The target was a DUF5348 domain-containing protein from Clostridia.

Target sequence: MDYQAKLMEHLQIIVGKRLDAINLACEMMMFSFEKYALHAQCLTRIICENDIIATTLDYQSWDGEVEGNNDEWYFVEQNRAKIVGGMVTSVNINSLHDVVIILDNGIKIELFVKNGYHHFDDEHEQWVFFKRHDHSHPFITVYNKTVDIAIEW

Starting minibinder sequence: MSEADQLVKDYKEALYSPGEAPSEEEEKEVERKKDEAVREYYALTDPGAKKKHVEREKEIIKEIIKARLRR

In silico complex, binder last:
Amino acid sequence: MDYQAKLMEHLQIIVGKRLDAINLACEMMMFSFEKYALHAQCLTRIICENDIIATTLDYQSWDGEVEGNNDEWYFVEQNRAKIVGGMVTSVNINSLHDVVIILDNGIKIELFVKNGYHHFDDEHEQWVFFKRHDHSHPFITVYNKTVDIAIEW
Amino acid sequence: MSEADQLVKDYKEALYSPGEAPSEEEEKEVERKKDEAVREYYALTDPGAKKKHVEREKEIIKEIIKARLRR
């Protein structure tokens, strides 16, 4: 089944919403668009105008020496003021289920779907979209090749 | 070496990175899981087993985050 149009329909709800927060844990970027959560385990980057300002690949293993270097959040923290507060003007999804979100403050957010693990049978979660604490809204999970839209969760 | 310190940091992030304040119950549960994860890390001697343990714990942490927001 081609899920591109259906995913794009569901994600349109964030157009006109503000990006209230961006958080990062375990190489997963978490975007809060008011009550809506978009969590991305896939390759994700944030662009300000024409500069890449944060990605899920910026984290490096800690050298064990300077405590401050153990900081997965560094680039997000350096750029938080530029990112947070923007209003979503558009959301686009391509046939690979990559997501492009444009904010009115010059920020662009790009999620790039990647492969799953070649030696496991299970598909790998790439991104999820849901409304926090609202079970009447579907919980959407995008895997590397399939999509699950859970009405009951 | 620094993998155990990263586990501690990642578990702390499960409480605050979702953008919602944790309940007292959530704090206690996360603290308990963190302590177990660190103890298990130091009980292992094989570097490959340690790496696999850390990757498994990252998946647990991500599920904790989602569970908090799904409630």
């Amino acid at each position: 089944m081609d899920y591109q149009a259906k995913l794009m329909e569901h994600l349109q709800i964030i157009v006109g919403k503000r990006l209230d927060a961006i958080n990062l844990a375990c190489e997963m970027m978490m975007f809060s668009f008011e009550k809506y959560a978009l969590h991305a385990q896939c390759l994700t980057r944030i662009i300000c105008e024409n500069d890449i300002i944060a990605t899920t690949l910026d984290y490096q293993s800690w050298d064990g020496e300077v405590e401050g270097n153990n900081d997965e959040w560094y680039f997000v923290e350096q750029n938080r003021a530029k990112i947070v507060g923007g209003m979503v003007t558009s959301v686009n999804i391509n046939s690979l289920h990559d997501v492009v979100i444009i904010l009115d403050n010059g920020i662009k957010i790009e999620l790039f779907v990647k492969n799953g693990y070649h030696h496991f049978d299970d598909e790998h979660e790439q991104w999820v979209f849901f409304k926090r604490h609202d079970h009447s809204h579907p919980f959407i999970t995008v895997y590397n090749k399939t999509v699950d839209i859970a009405i009951e969760w | 070496m620094s993998e155990a310190d990263q586990l501690v940091k990642d578990y702390k992030e499960a409480l605050y990175s979702p953008g919602e304040a944790p309940s007292e119950e959530e704090e206690k549960e996360v603290e308990r899981k963190k302590d177990e994860a660190v103890r298990e890390y130091y009980a292992l001697t094989d570097p490959g087993a340690k790496k696999k343990h850390v990757e498994r714990e990252k998946e647990i942490i991500k599920e904790i985050i989602k569970a908090r927001l799904r409630r």

All structures and binding effects described here were computed, and none was measured.

## Mutant 1

Against the starting design, E13->D/K58->L/K62->Q was predicted to bind far more weakly. E13 in helix 1 had rested on target W73. In helix 3, K58 had formed a salt bridge with target E27, and K62 a hydrogen bond with target Q41. The mutant could not be placed reliably, and no single replacement could be blamed.

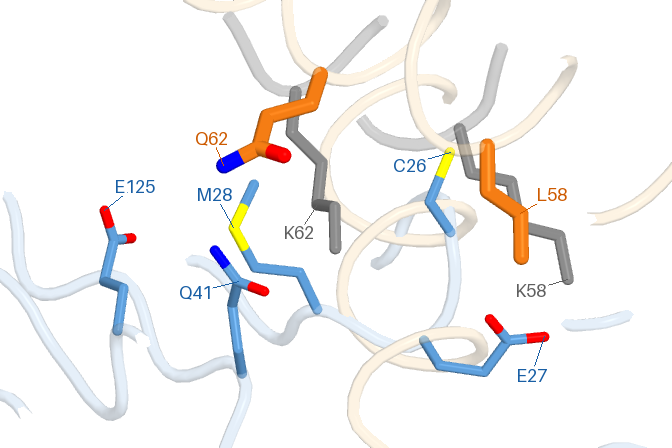
K62->Q and K58->L overlaid on the earlier pose near target C26, E27 and Q41, with old side chains gray, new ones orange and target residues blue. In every panel, a dashed line is a polar contact in that particular model; the text follows the consensus of the predictions, so the two can differ.

## Mutant 2

With S17->A, the binder was expected to bind far worse. Loop residue S17 had lain against target N23, hydrogen-bonding to it through the binder's backbone. Alanine can make that bond too, so the contacts did not explain why no dependable complex emerged.

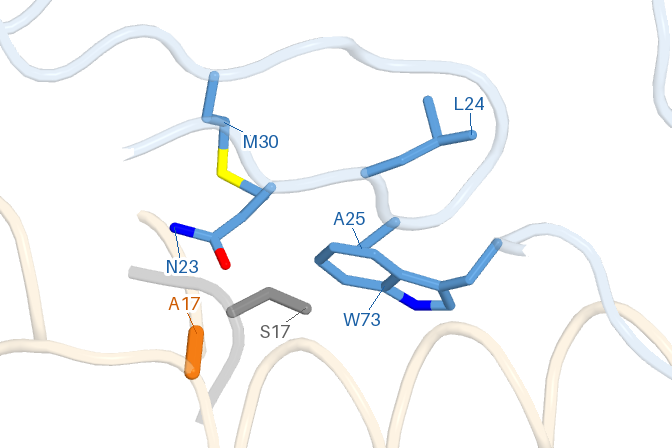
S17->A overlaid on the earlier pose near target N23, A25 and M30.

## Mutant 3

The modeled complex suggested that Q6->L/Y16->P/E20->V left binding about the same. L6 settled against target Y59, which Q6 had only grazed, while position 16 stayed off the interface. V20 traded a hydrogen bond to target H133 for nonpolar contact. Small gains and losses may have canceled, and the replacements were not kept.

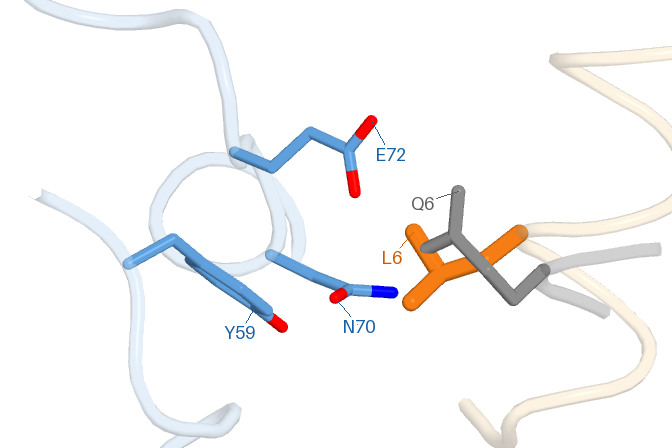
Q6->L near target Y59, N70 and E72.

## Mutant 4

When K9->Q/S17->A/I65->V was applied, predicted binding weakened sharply, leaving no trustworthy pose. K9 had paired with target D71, and I65 had covered target M30. Losing the charge or the bulk could have mattered, but S17->A alone had already caused a large drop.

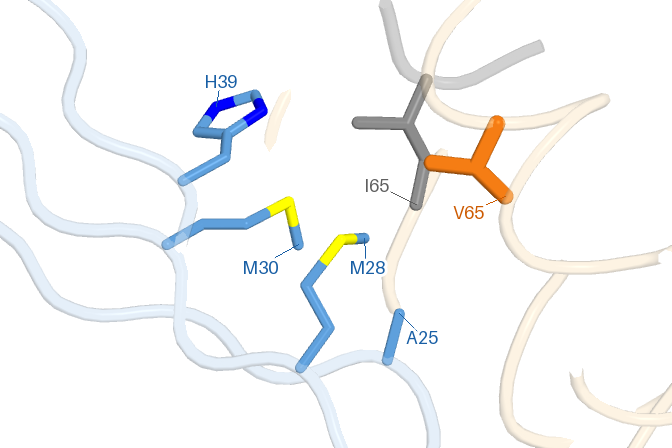
I65->V near target M28, M30 and H39.

## Mutant 5

In our computational screen, E13->Q/E20->N/L69->R/R71->K was predicted to weaken binding greatly. L69, late in helix 3, had sat against target F130 and R132. An arginine there would put positive charge beside target R132, one possible cause, though the mutant's placement was too uncertain to tell.

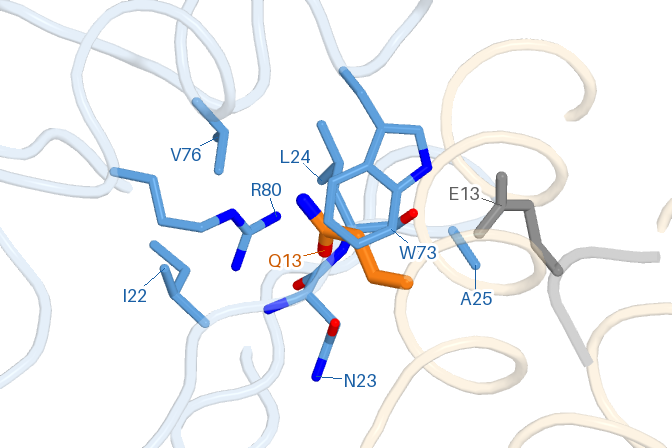
E13->Q overlaid on the earlier pose near target N23, A25 and W73.

## Mutant 6

What D10->E/K62->E/R70->I/R71->V did to predicted binding was weaken it severely. D10 and K62 had both touched target C26, and R70 had lain against target F139 and W153. No reliable complex formed, perhaps partly because the binder lost positive charge facing a rather acidic site.

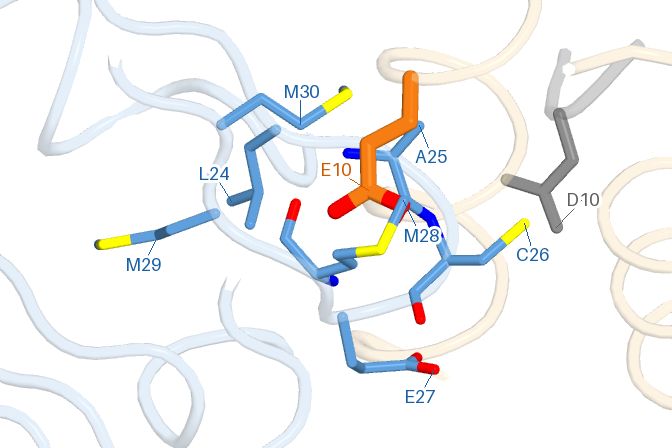
D10->E overlaid on the earlier pose near target A25, C26 and E27.

## Mutant 7

Versus the running best, still the starting design, Q6->L/S17->A/E20->T was predicted to bind more weakly. The binder shifted, A17 only brushed target N23 and A25, and L6 and T20 found no lasting partners. The hydrogen bonds from positions 17 and 20 disappeared, as did K9's salt bridge to target D71, which plausibly explained the decline.

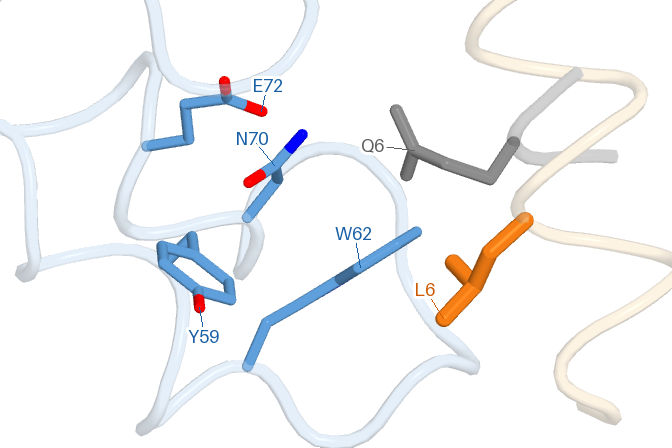
Q6->L near target Y59, W62 and E72.

## Mutant 8

With K66->Y/R68->Y/L69->H/R71->H, the binder was expected to bind much worse, and its position became uncertain. Tyrosine could not preserve K66's salt bridge to target E125, and histidine offered target F130 a more polar partner than L69. Either could have contributed; R68 and R71 had been peripheral.

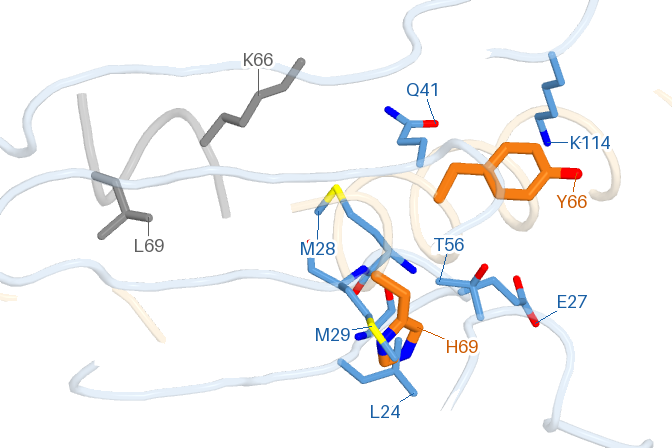
L69->H and K66->Y overlaid on the earlier pose, with target E27, M28 and Q41.

## Mutant 9

The modeled complex suggested that E59->P loosened binding. Neither residue made a lasting contact with the target. Proline lacks the backbone NH that a helix needs, so it probably strained helix 3, even though K9 gained contact with target W73 and I65 with target M28.

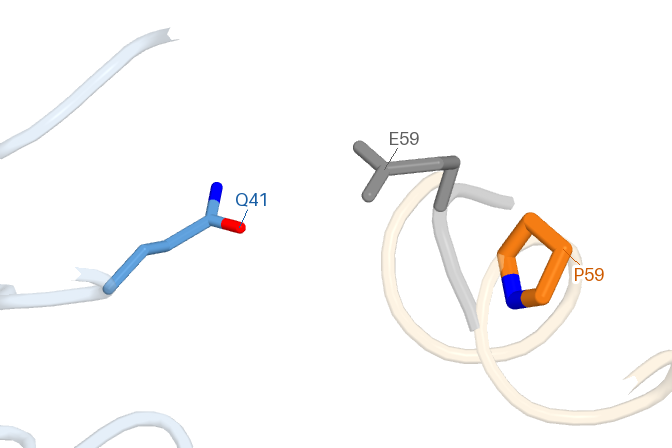
E59->P with target Q41.

## Mutant 10

When S17->Y was applied, predicted binding strengthened, and this mutant became the running best. Where serine had touched target N23, tyrosine reached target M30 and hydrogen-bonded to target S32 and H39. A ring for packing and a hydroxyl for polar partners apparently outweighed the loss of K9's salt bridge to target D71.

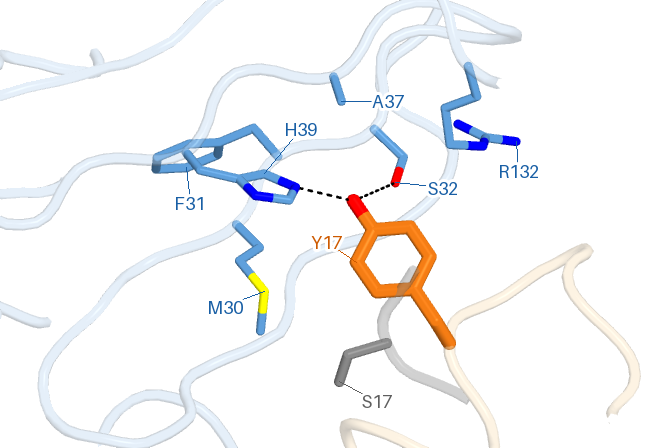
S17->Y near target M30, S32 and H39, with the old binder overlaid on the new pose.

## Mutant 11

In our screen, D10->A was predicted to weaken binding greatly. D10 in helix 1 had nestled against target A25 and C26 and hydrogen-bonded to the latter's backbone. Alanine hardly reached target C26, and more distant links, from E20 to target R132 and H133 and from L69 to target H133, also went. The aspartate probably helped position the whole binder.

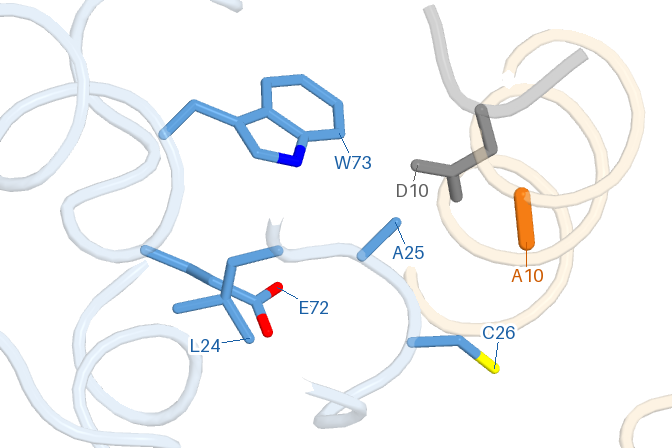
D10->A near target A25, C26 and W73.

## Mutant 12

The predicted effect of M1->K/Y17->F/K66->E/L69->E was a large loss of binding, with no credible pose. F17 lacked the hydroxyl for target S32 and H39, E66 put an acid where lysine had paired with target E125, and E69 removed a hydrophobic partner for target F130. Their shares could not be separated.

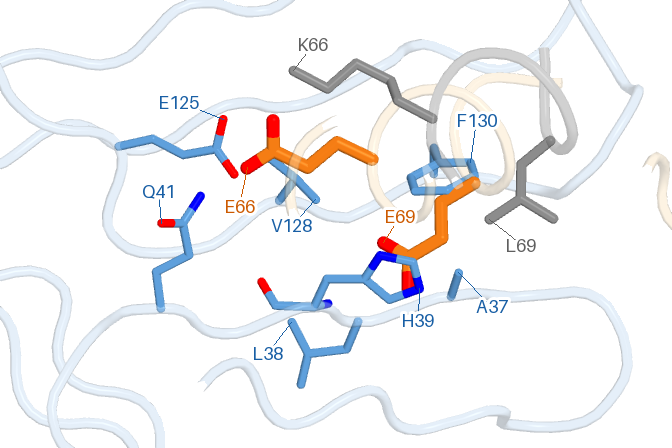
L69->E and K66->E overlaid on the earlier pose near target H39, E125 and F130.

## Mutant 13

Versus the running best, S2->N/P18->D/L69->I was predicted to bind more tightly, and all three were carried forward. N2 picked up target W62. D18 exchanged proline's contacts with target A21 and N23 for a salt bridge to target R132, which E20 gave up. I69 lost leucine's backbone bonds to target H133 but kept target F130 and added target H39 and W153. Charge pairing and aromatic contact may both have helped.

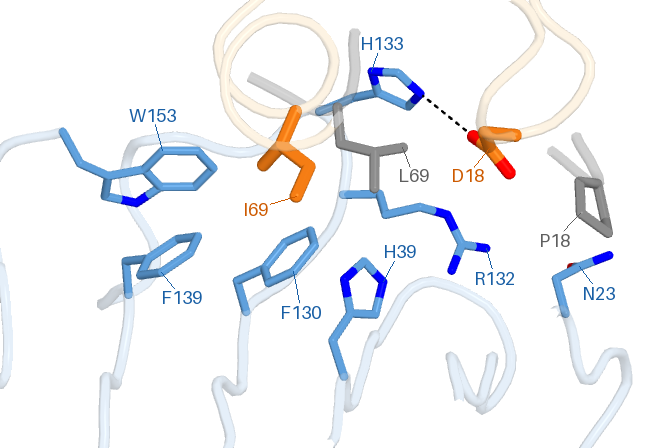
L69->I and P18->D near target H39, F130, R132 and W153.

## Mutant 14

With E13->D/E59->L/K62->H/K66->A, the binder was expected to bind worse. In a shifted pose, the shorter D13 lost target N23 and M30 and sat near the like-charged target E72, while A66 lost the salt bridge to target E125. Hydrogen bonds from D10 and Y17 also broke. New contacts, including L59 against target Y117 and F120 and H62 bonding to the backbone of target C26, apparently did not compensate.

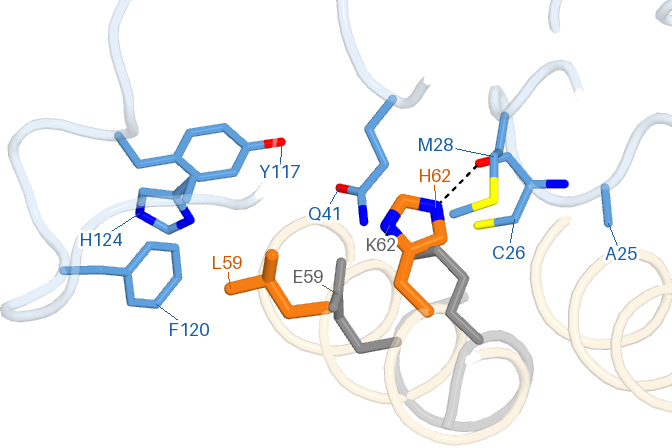
K62->H and E59->L near target C26, Q41, Y117 and F120.

## Mutant 15

The modeled complex suggested that E13->H loosened binding. Histidine kept glutamate's contacts with target N23 and M30 but swapped target A25 for W73. That modest exchange did not clearly explain the loss.

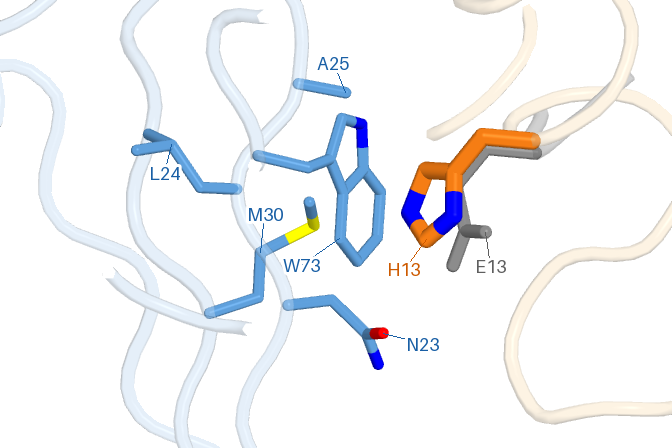
E13->H near target N23, A25, M30 and W73.

## Mutant 16

When M1->L/D10->S/R70->W was applied, predicted binding weakened. S10 lost the hydrogen bond to the backbone of target C26, a likely cause given the result for D10->A. L1 also lost contact with target N70, while W70 kept target W153 and added target F139.

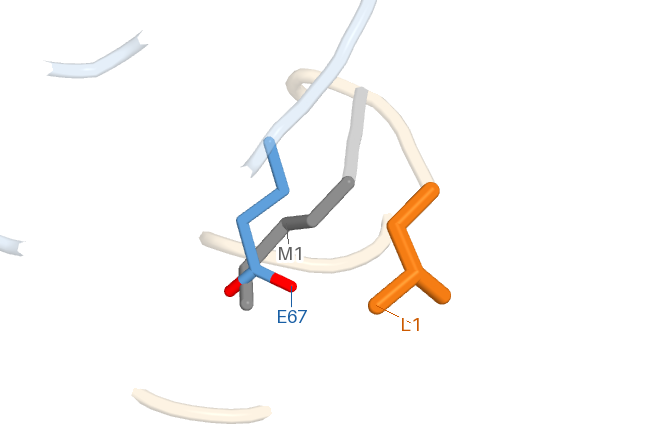
M1->L near target E67, with the old binder overlaid on the new pose.

## Mutant 17

In our screen, E3->D/Y17->A/A49->E/R70->K was predicted to strengthen binding, making this the running best. K70 lay against target F139 as well as W153, whereas D3 only skimmed target S61 and E49 stayed off the interface. A17 surrendered tyrosine's hold on target M30 and H39, but D18 moved from target R132 to H133, where E20 joined it. This loop rearrangement may explain why alanine was now tolerated, though no replacement was isolated.

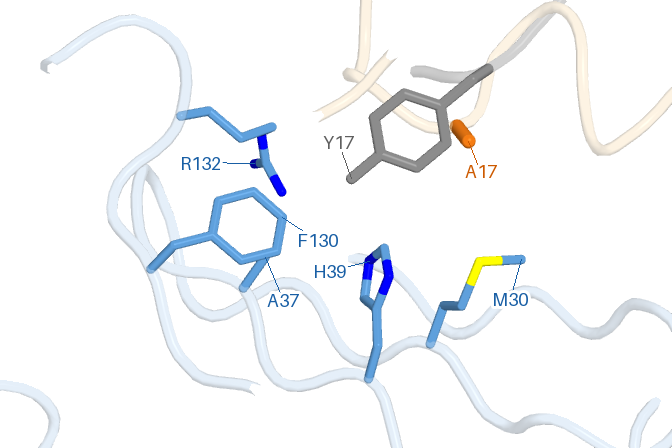
Y17->A near target M30, H39 and R132.

## Mutant 18

What M1->F/A17->M/K62->R/R71->T did to predicted binding was weaken it sharply. F1 added contact with target N70, and M17 gained nothing. R62 hydrogen-bonded to the backbone of target C26 instead of to target Q41, and T71 lost the backbone bond to target H135. D18 and E20 also left target H133, and E55 approached the like-charged target E27. Several of these changes probably contributed.

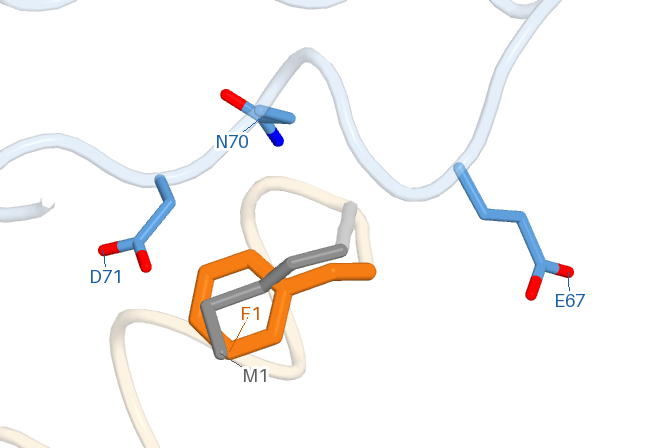
M1->F near target E67, N70 and D71.

## Overall best

Mutant 17 was the best design, predicted to bind far better than the start and with a confidently modeled interface. It carried S2->N/E3->D/S17->A/P18->D/A49->E/L69->I/R70->K.

Final sequence: MNDADQLVKDYKEALYADGEAPSEEEEKEVERKKDEAVREYYALTDPGEKKKHVEREKEIIKEIIKARIKR

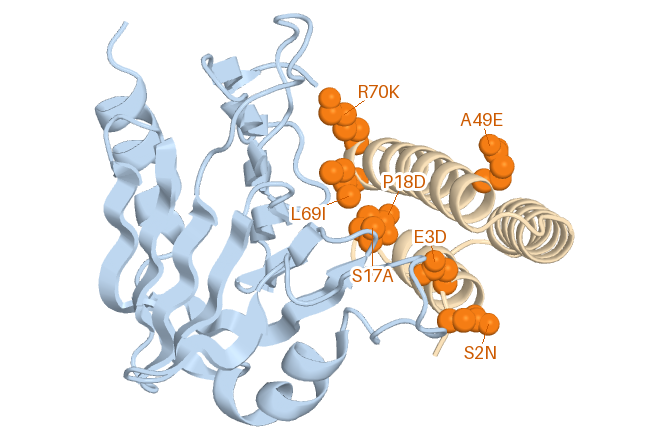
The final complex, with the target pale blue, the binder pale orange and side chains that differ from the start as orange spheres.

## What the predictions favored

The predictions favored surrounding target C26 with binder D10, K58, I61 and K62. Aspartate at 10, bonded to the target backbone, had the clearest support. Lysines at 58, 62 and 66 matched target E27, Q41 and E125, and every mutant replacing one fared worse, though always with other replacements. Helix 3 also supplied aliphatic surfaces: I65 for target M28 and M30, I69 for target H39, F130 and F139, and K70's long chain for target F139 and W153.

Glutamate was preferred at 13, near target N23, and loop residues D18 and E20 met target H133. Position 17 depended on context: tyrosine helped the original loop, while alanine was tolerated only in a later design containing D18. The predictions argued against shrinking D10 or putting proline within helix 3 and, less directly, against acids at 62 or 66 and polar or charged side chains at 69.